The target was a bacterial ATPase.

Target sequence: MKIESVRDILEWTMDFHKQLASCLTHCEPNNSERSKMAMQYLIAHEEHLAALIKSFSVKAESGELETLFIEYLEKNPIVLHEHCDGAFEQKADSEIAAIVIEQHQEVIALYSYLREQAVIPHHKELLDNLLALENQEIVRMAQGLNRFQDI

Starting minibinder sequence: SDDFLAQILARMSKSQLINAIEVLKKSGDKELIREVKEQLREIVKRGPDNAEDYEEVIEIAEKALQ

Here is the predicted structure of the unmutated complex.
Amino acid sequence: MKIESVRDILEWTMDFHKQLASCLTHCEPNNSERSKMAMQYLIAHEEHLAALIKSFSVKAESGELETLFIEYLEKNPIVLHEHCDGAFEQKADSEIAAIVIEQHQEVIALYSYLREQAVIPHHKELLDNLLALENQEIVRMAQGLNRFQDI
Amino acid sequence: SDDFLAQILARMSKSQLINAIEVLKKSGDKELIREVKEQLREIVKRGPDNAEDYEEVIEIAEKALQ
């Protein structure tokens, strides 16, 4: 994906969540019934996140965040599931949850870095809203995953 | 068993915790705020070096529940 605007950064984020949902879906048949339950929850969560990000209203401006985004990812690669390679096959529910949680933390760290560097007020506002969404949703996801461990 | 909420909360910075509570307050998710508060109390009981940060976040969570 070519990153030329803040809208492209949002599309990257939406695609990250969609690809994660798609890879979980692809791997689900090759897992235990216990893991399938956690995976189905995560799939729905990731699809919901992608839809929420799609609903963000963004003015198409450039010149501040795009280079920072590219440079950050060059130094701190985030695994994309563009071509699912079986990353979630034959894994315990706790292993799958840990991988998904870690990837969310990586995205949060990326947006935290961009927020620290941003100087344009509406870029700050957008990144604050993205961070708020991702922080809230990682907490919701963790709570939901805990519920599968109560039995 | 794994406690994913406790794991996430222990990794979040003070500012990330405050941000999450403020957004949960705006969305009206008081039950989750209550769970976050209780998990932070459990973290404090273990005596971390940064207990004062968690105590401050707990106060913010309590105000959010009012």

All structures and effects on binding described here came from computation, and none was measured.

The first round mutated F to K at position 4, in the binder's first helix, and predicted recognition of the target was poorer than in the starting design. The phenylalanine had lain against target residues S94, A97, I101, A142, L145 and Q149. Lysine kept the backbone hydrogen bond to target N146 but packed only against A97 and A142, suggesting that a slender, charged chain covered this largely nonpolar patch poorly. The starting design remained the running best.

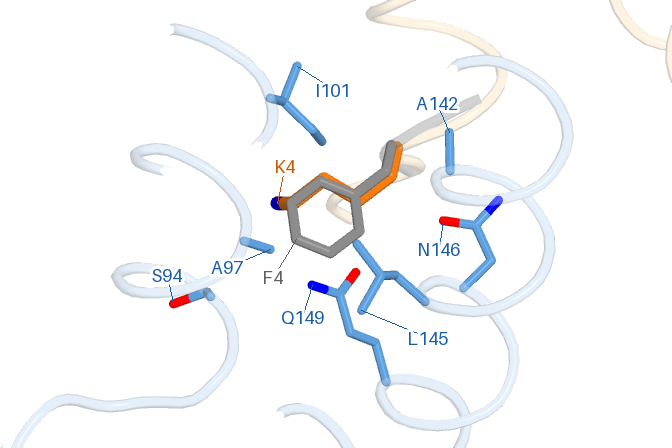
F to K at position 4 near target A97, I101 and A142, with the old side chain gray, the new one orange and target residues blue. Dashes in these pictures mark polar contacts in a single prediction; the text goes by what most predictions agree on, which may be fewer bonds.

The binder bearing D to H at position 2, in the opening loop, was predicted to stick to the target about as well as the running best. Histidine preserved the backbone hydrogen bond to target Q149 and added contact with S94, to no evident benefit.

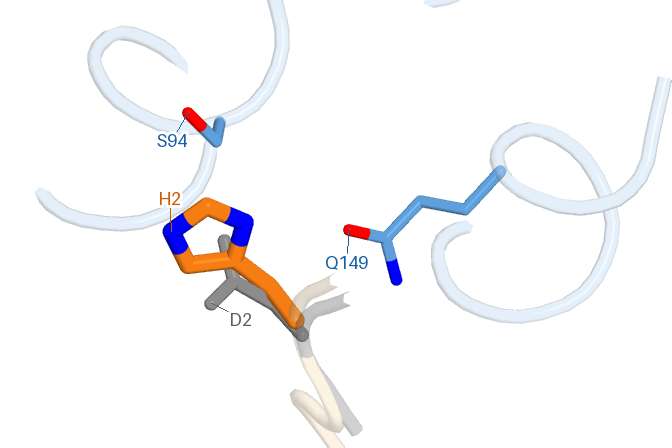
D to H at position 2, with target S94 and Q149.

After D to N at position 2, the binder was expected to bind much as before. Asparagine lost the backbone bond to target Q149 and only grazed N146, so that bond appeared dispensable.

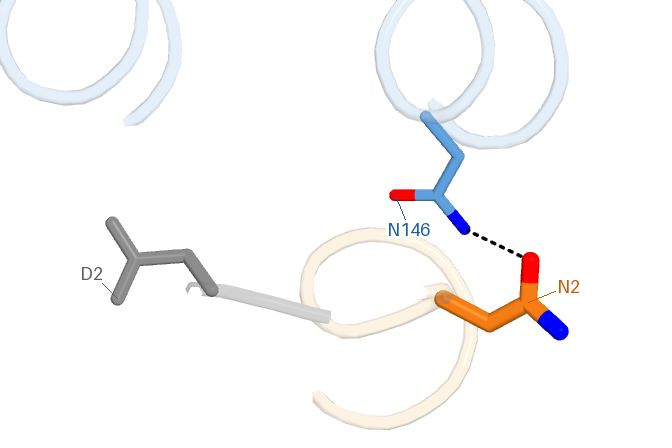
D to N at position 2 near target N146, with the old binder laid onto the new pose.

The variant combining F to R at position 4 with L to K at position 32 looked, in the prediction, like a far worse binder than the running best. Binder L32, in the third helix, had rested against target V139, R140 and Q143. The variant could not be placed reliably. Putting charges at two hydrophobic contact sites was a plausible cause, although their shares could not be separated.

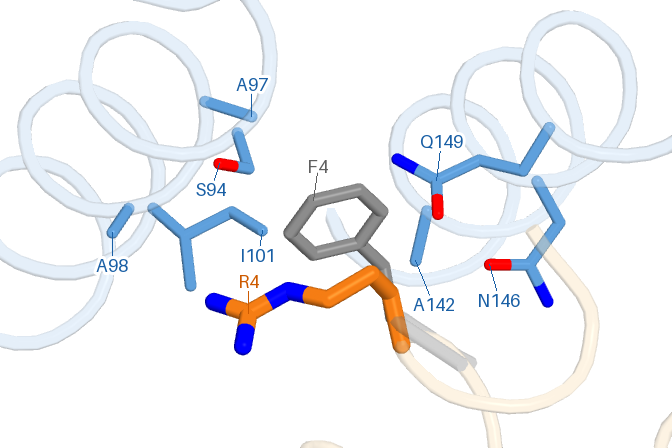
F to R at position 4 near target A97, I101 and A142, with the variant laid onto the earlier design's pose.

With L to A at position 32, computed recognition was poorer than in the running best. Alanine made a backbone hydrogen bond to target Q143 but gave up the packing on V139, R140 and Q143. A methyl group was probably too short to reach the surface that leucine had covered.

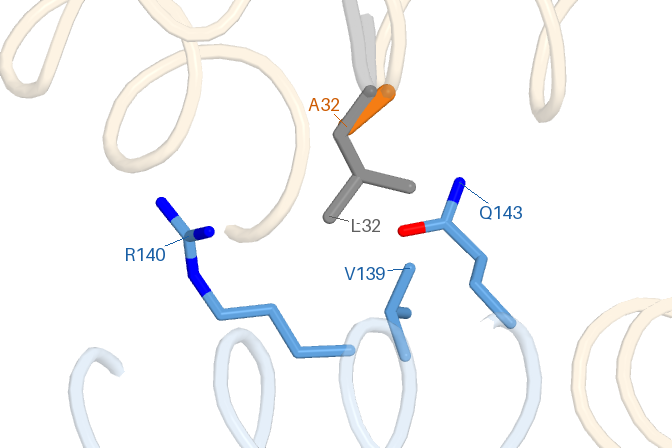
L to A at position 32, with target V139, R140 and Q143.

The binder bearing I to K at position 8, in the first helix, was predicted to stick far worse than the running best. Isoleucine had sat among target I101, Q105, I138 and A142, whereas the lysine variant had no dependable binding geometry. Burying a charge among these mostly nonpolar residues was presumably costly.

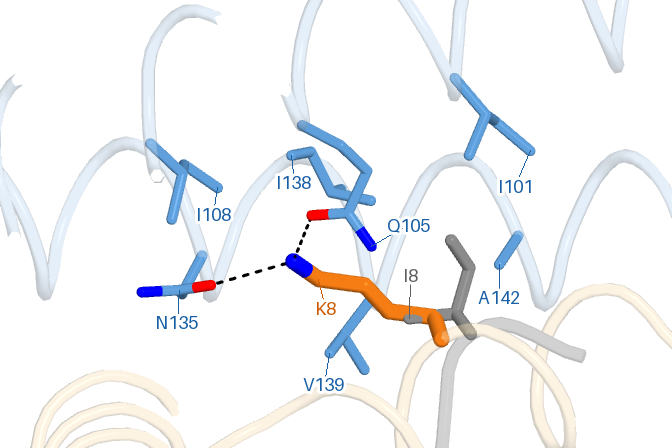
I to K at position 8, with target I101, Q105, I138 and A142.

After D to N at position 3 and R to K at position 11, the binder was expected to bind more tightly, and it became the running best. In the opening loop, N3 retained the hydrogen bond to target N146. In the first helix, R11 had formed a salt bridge with target E102 and leaned on Q105, while lysine merely brushed Q105. Elsewhere, binder Q16 gained a hydrogen bond to target N135. That bond may have helped, but neither mutation could be credited individually.

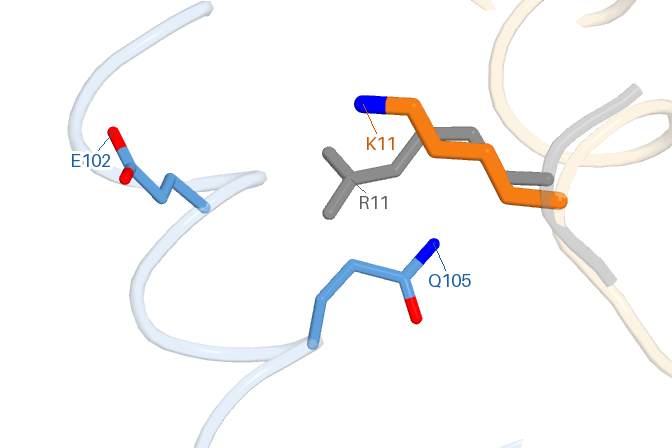
R to K at position 11, with target E102 and Q105.

The variant with L to Y at position 5 and A to S at position 20 was modelled as a far worse binder than the running best. L5, in the binder's first helix, had touched target A142, and A20, in its second, had touched target N135. No trustworthy arrangement of the complex emerged, leaving crowding by tyrosine and the polarity of serine as possible causes.

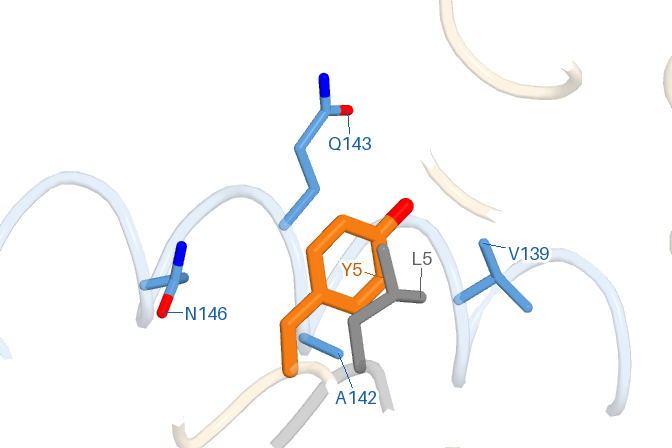
L to Y at position 5, with target V139, A142, Q143 and N146.

With Q to N at position 16, in the second helix, predicted recognition improved over the running best, and the mutation was carried forward. Asparagine kept glutamine's packing and hydrogen bond with target N135 and added a hydrogen bond to S112, while binder I8 gained contact with target V139. Shortening the chain apparently placed the amide where it could engage both polar partners.

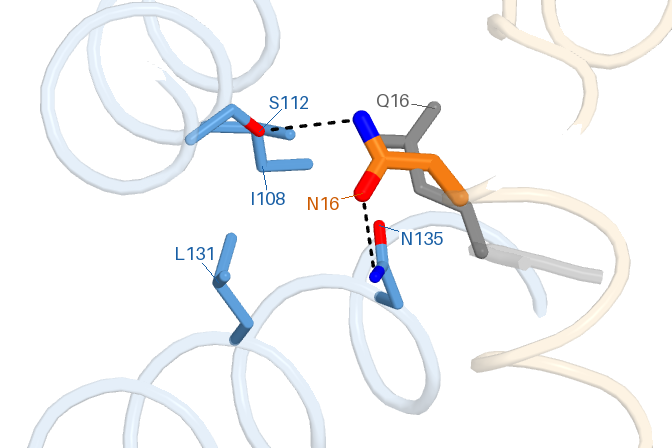
Q to N at position 16, with target S112 and N135.

The binder bearing I in place of F at position 4 was computed to hold the target far less well than the running best. Isoleucine still met target A142, L145 and Q149 and kept the backbone bond to N146, but no longer reached S94, A97 or I101. Binder D2 also lost its bond to target Q149, and binder I8 its contact with target V139. In this background, hydrophobicity without the ring's reach seemed insufficient.

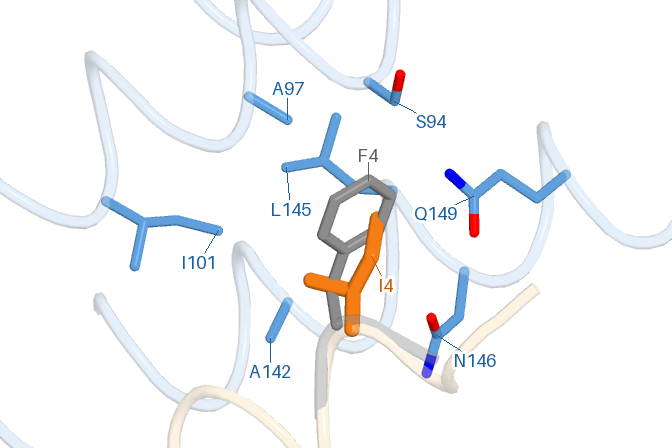
F to I at position 4, with target S94, A97, I101 and L145.

After D to H at position 2 and N to H at position 19, the binder was expected to bind more loosely. H2 again touched target S94. In the second helix, H19 kept the contact with target A132 and the hydrogen bond to N135, and also reached L131. These contacts did not explain the decline. Suspicion fell on H19, since H2 alone had been neutral, albeit in an earlier design.

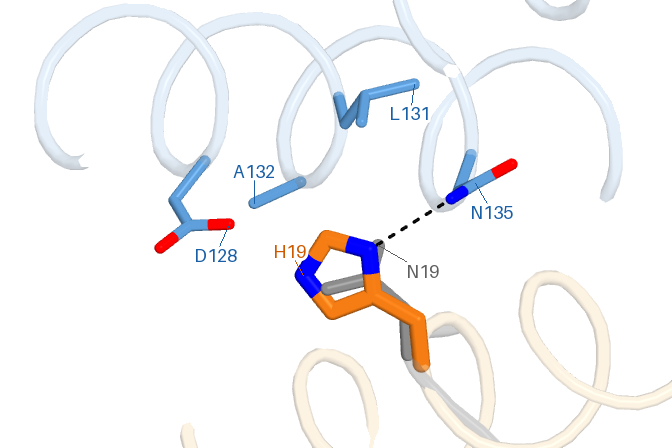
N to H at position 19, with target L131, A132 and N135.

The variant with V to A at position 23, in the second helix, looked like a better binder in the prediction and became the running best. Like valine, alanine lay against target A132 and Q136. Binder L5 gained contact with target V139 and binder N19 with target L131, although binder E35 lost its hydrogen bond to target Q143. The smaller side chain may have let the helices settle together more closely.

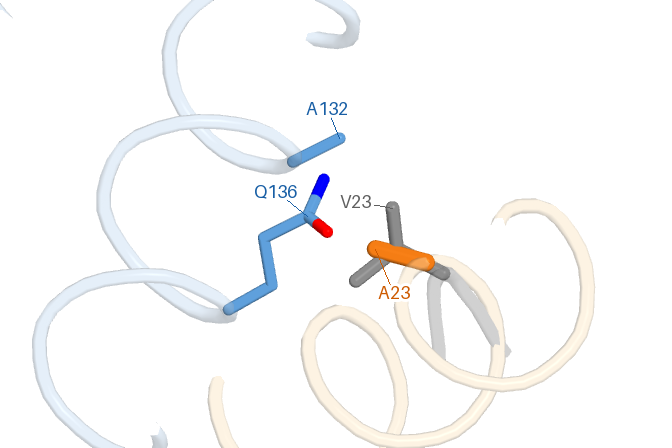
V to A at position 23, with target A132 and Q136.

With K to T at position 11, computed recognition roughly equalled that of the running best, and lysine was retained. Threonine formed a hydrogen bond to target Q105, which lysine had scarcely reached, but such a bond may gain little over those made with water.

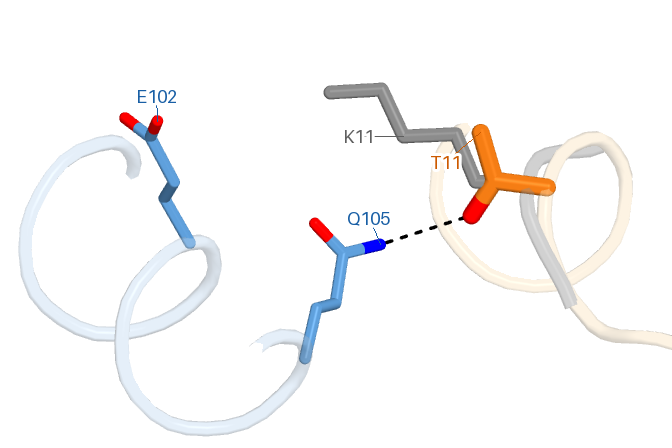
K to T at position 11, with target E102 and Q105.

The binder bearing A to W at position 23 was predicted to stick far worse than the running best. Tryptophan still contacted target A132 and Q136 and even hydrogen-bonded to Q136, while binder N19 lost its contact with target L131. The order of alanine, valine and tryptophan suggested that bulk here hindered a close fit.

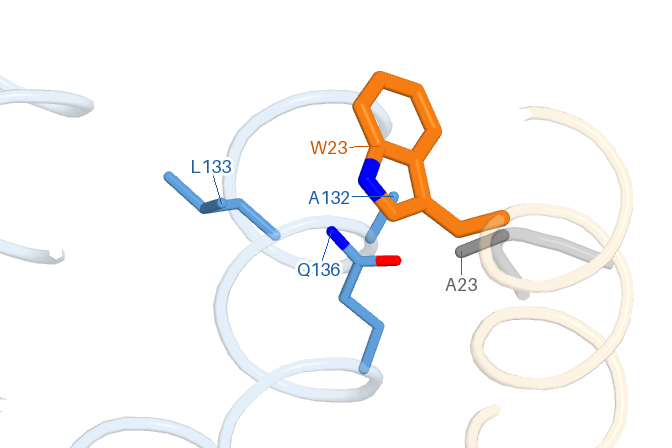
A to W at position 23, with target A132, L133 and Q136.

After F to Y at position 4, the binder was expected to bind as before, and phenylalanine stayed. Tyrosine exchanged packing on target S94 for packing on N146 while still covering A97, I101, A142, L145 and Q149, consistent with the aromatic ring doing most of the work.

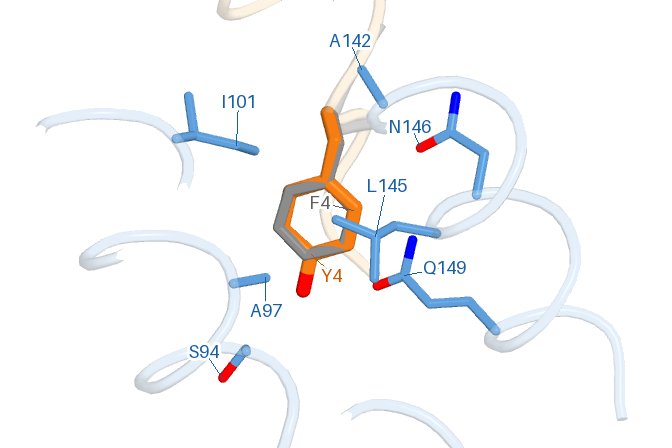
F to Y at position 4, with target A97, I101, L145 and N146.

The variant pairing F to I at position 4 with I to V at position 8 was modelled as neither a better nor a worse binder, and it was not kept. Binder I4 again missed target S94, A97 and I101, but valine touched target I101, I138 and A142, where isoleucine had by then touched I138, V139 and A142. Regaining I101 may have offset the missing ring. However, binder A23 had been absent when I4 was tried alone, so the compensation could not be assigned to valine with certainty.

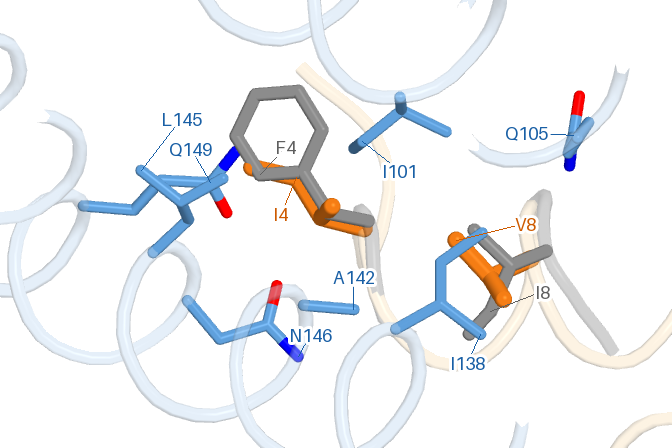
F to I at position 4 and I to V at position 8, with target I101, I138, A142 and L145.

With A to L at position 20, predicted recognition matched that of the running best, which stayed unchanged. Leucine extended the contact from target N135 to V139, but binder I8 lost target V139 and binder L5 lost target A142. Despite new hydrogen bonds elsewhere, gains and losses seemed to cancel.

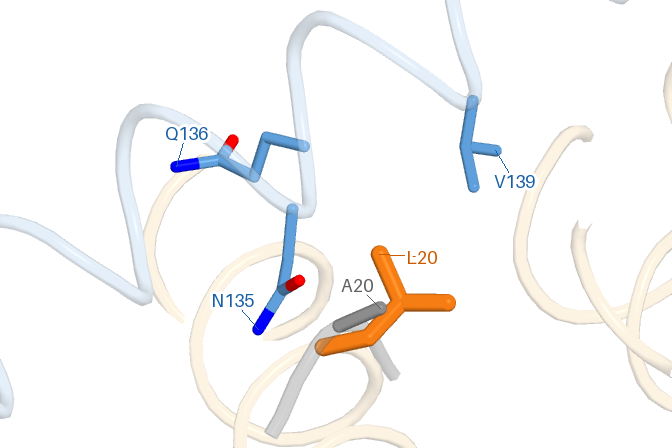
A to L at position 20, with target N135, Q136 and V139.

The binder bearing M to F at position 12, in the loop after the first helix, was computed to stick about as well as the running best and was not carried forward. Methionine had touched only target N135, whereas phenylalanine also reached I108, I138 and V139. Why this broader contact brought no advantage was unclear.

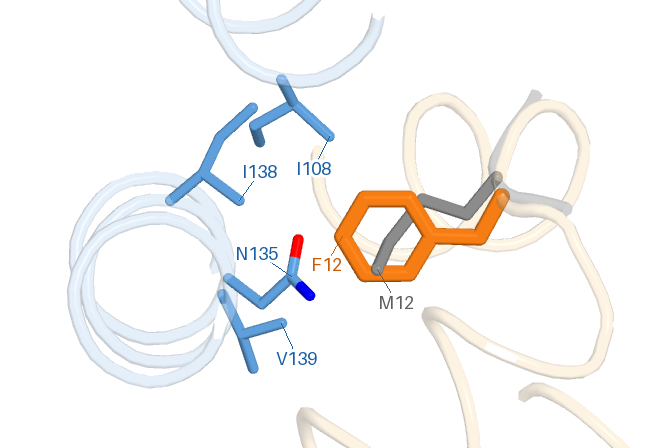
M to F at position 12, with target I108, N135, I138 and V139.

The best design overall came from the twelfth round and carried D to N at position 3, R to K at position 11, Q to N at position 16 and V to A at position 23. It was predicted to bind far better than the starting design, with a confidently modelled interface.

Final sequence: SDNFLAQILAKMSKSNLINAIEALKKSGDKELIREVKEQLREIVKRGPDNAEDYEEVIEIAEKALQ

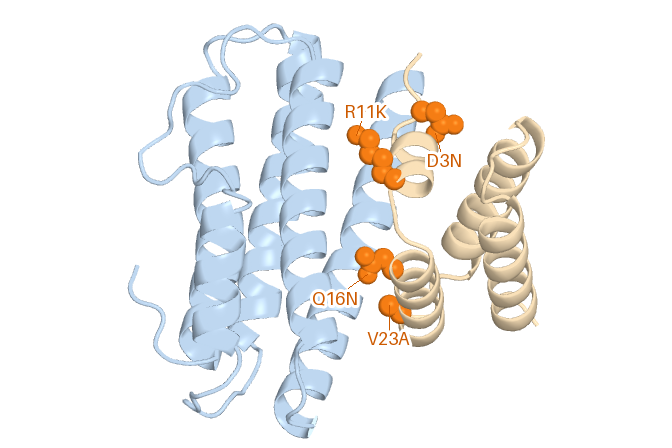
The final complex, with the target pale blue, the binder pale orange and side chains that differ from the start as orange spheres.

Taken together, the predictions favored hydrophobic side chains at binder positions 4, 8 and 32: F or Y at 4 to span target A97, I101, A142 and L145, a branched aliphatic residue at 8 against target I138 and A142, and leucine at 32 over target V139, R140 and Q143. Along the binder's second helix they favored asparagine at 16 to bridge target S112 and N135, probably asparagine at 19, and alanine at 23. Binder positions 2, 11 and 12 accepted some variation, and 20 accepted leucine, but extra contacts there brought no predicted gain. The changes to avoid were positive charge at 4 or 8, truncation at 32, bulk at 23, tyrosine at 5 combined with serine at 20, and loss of the ring at 4, which was tolerated only in a binder carrying both V8 and A23.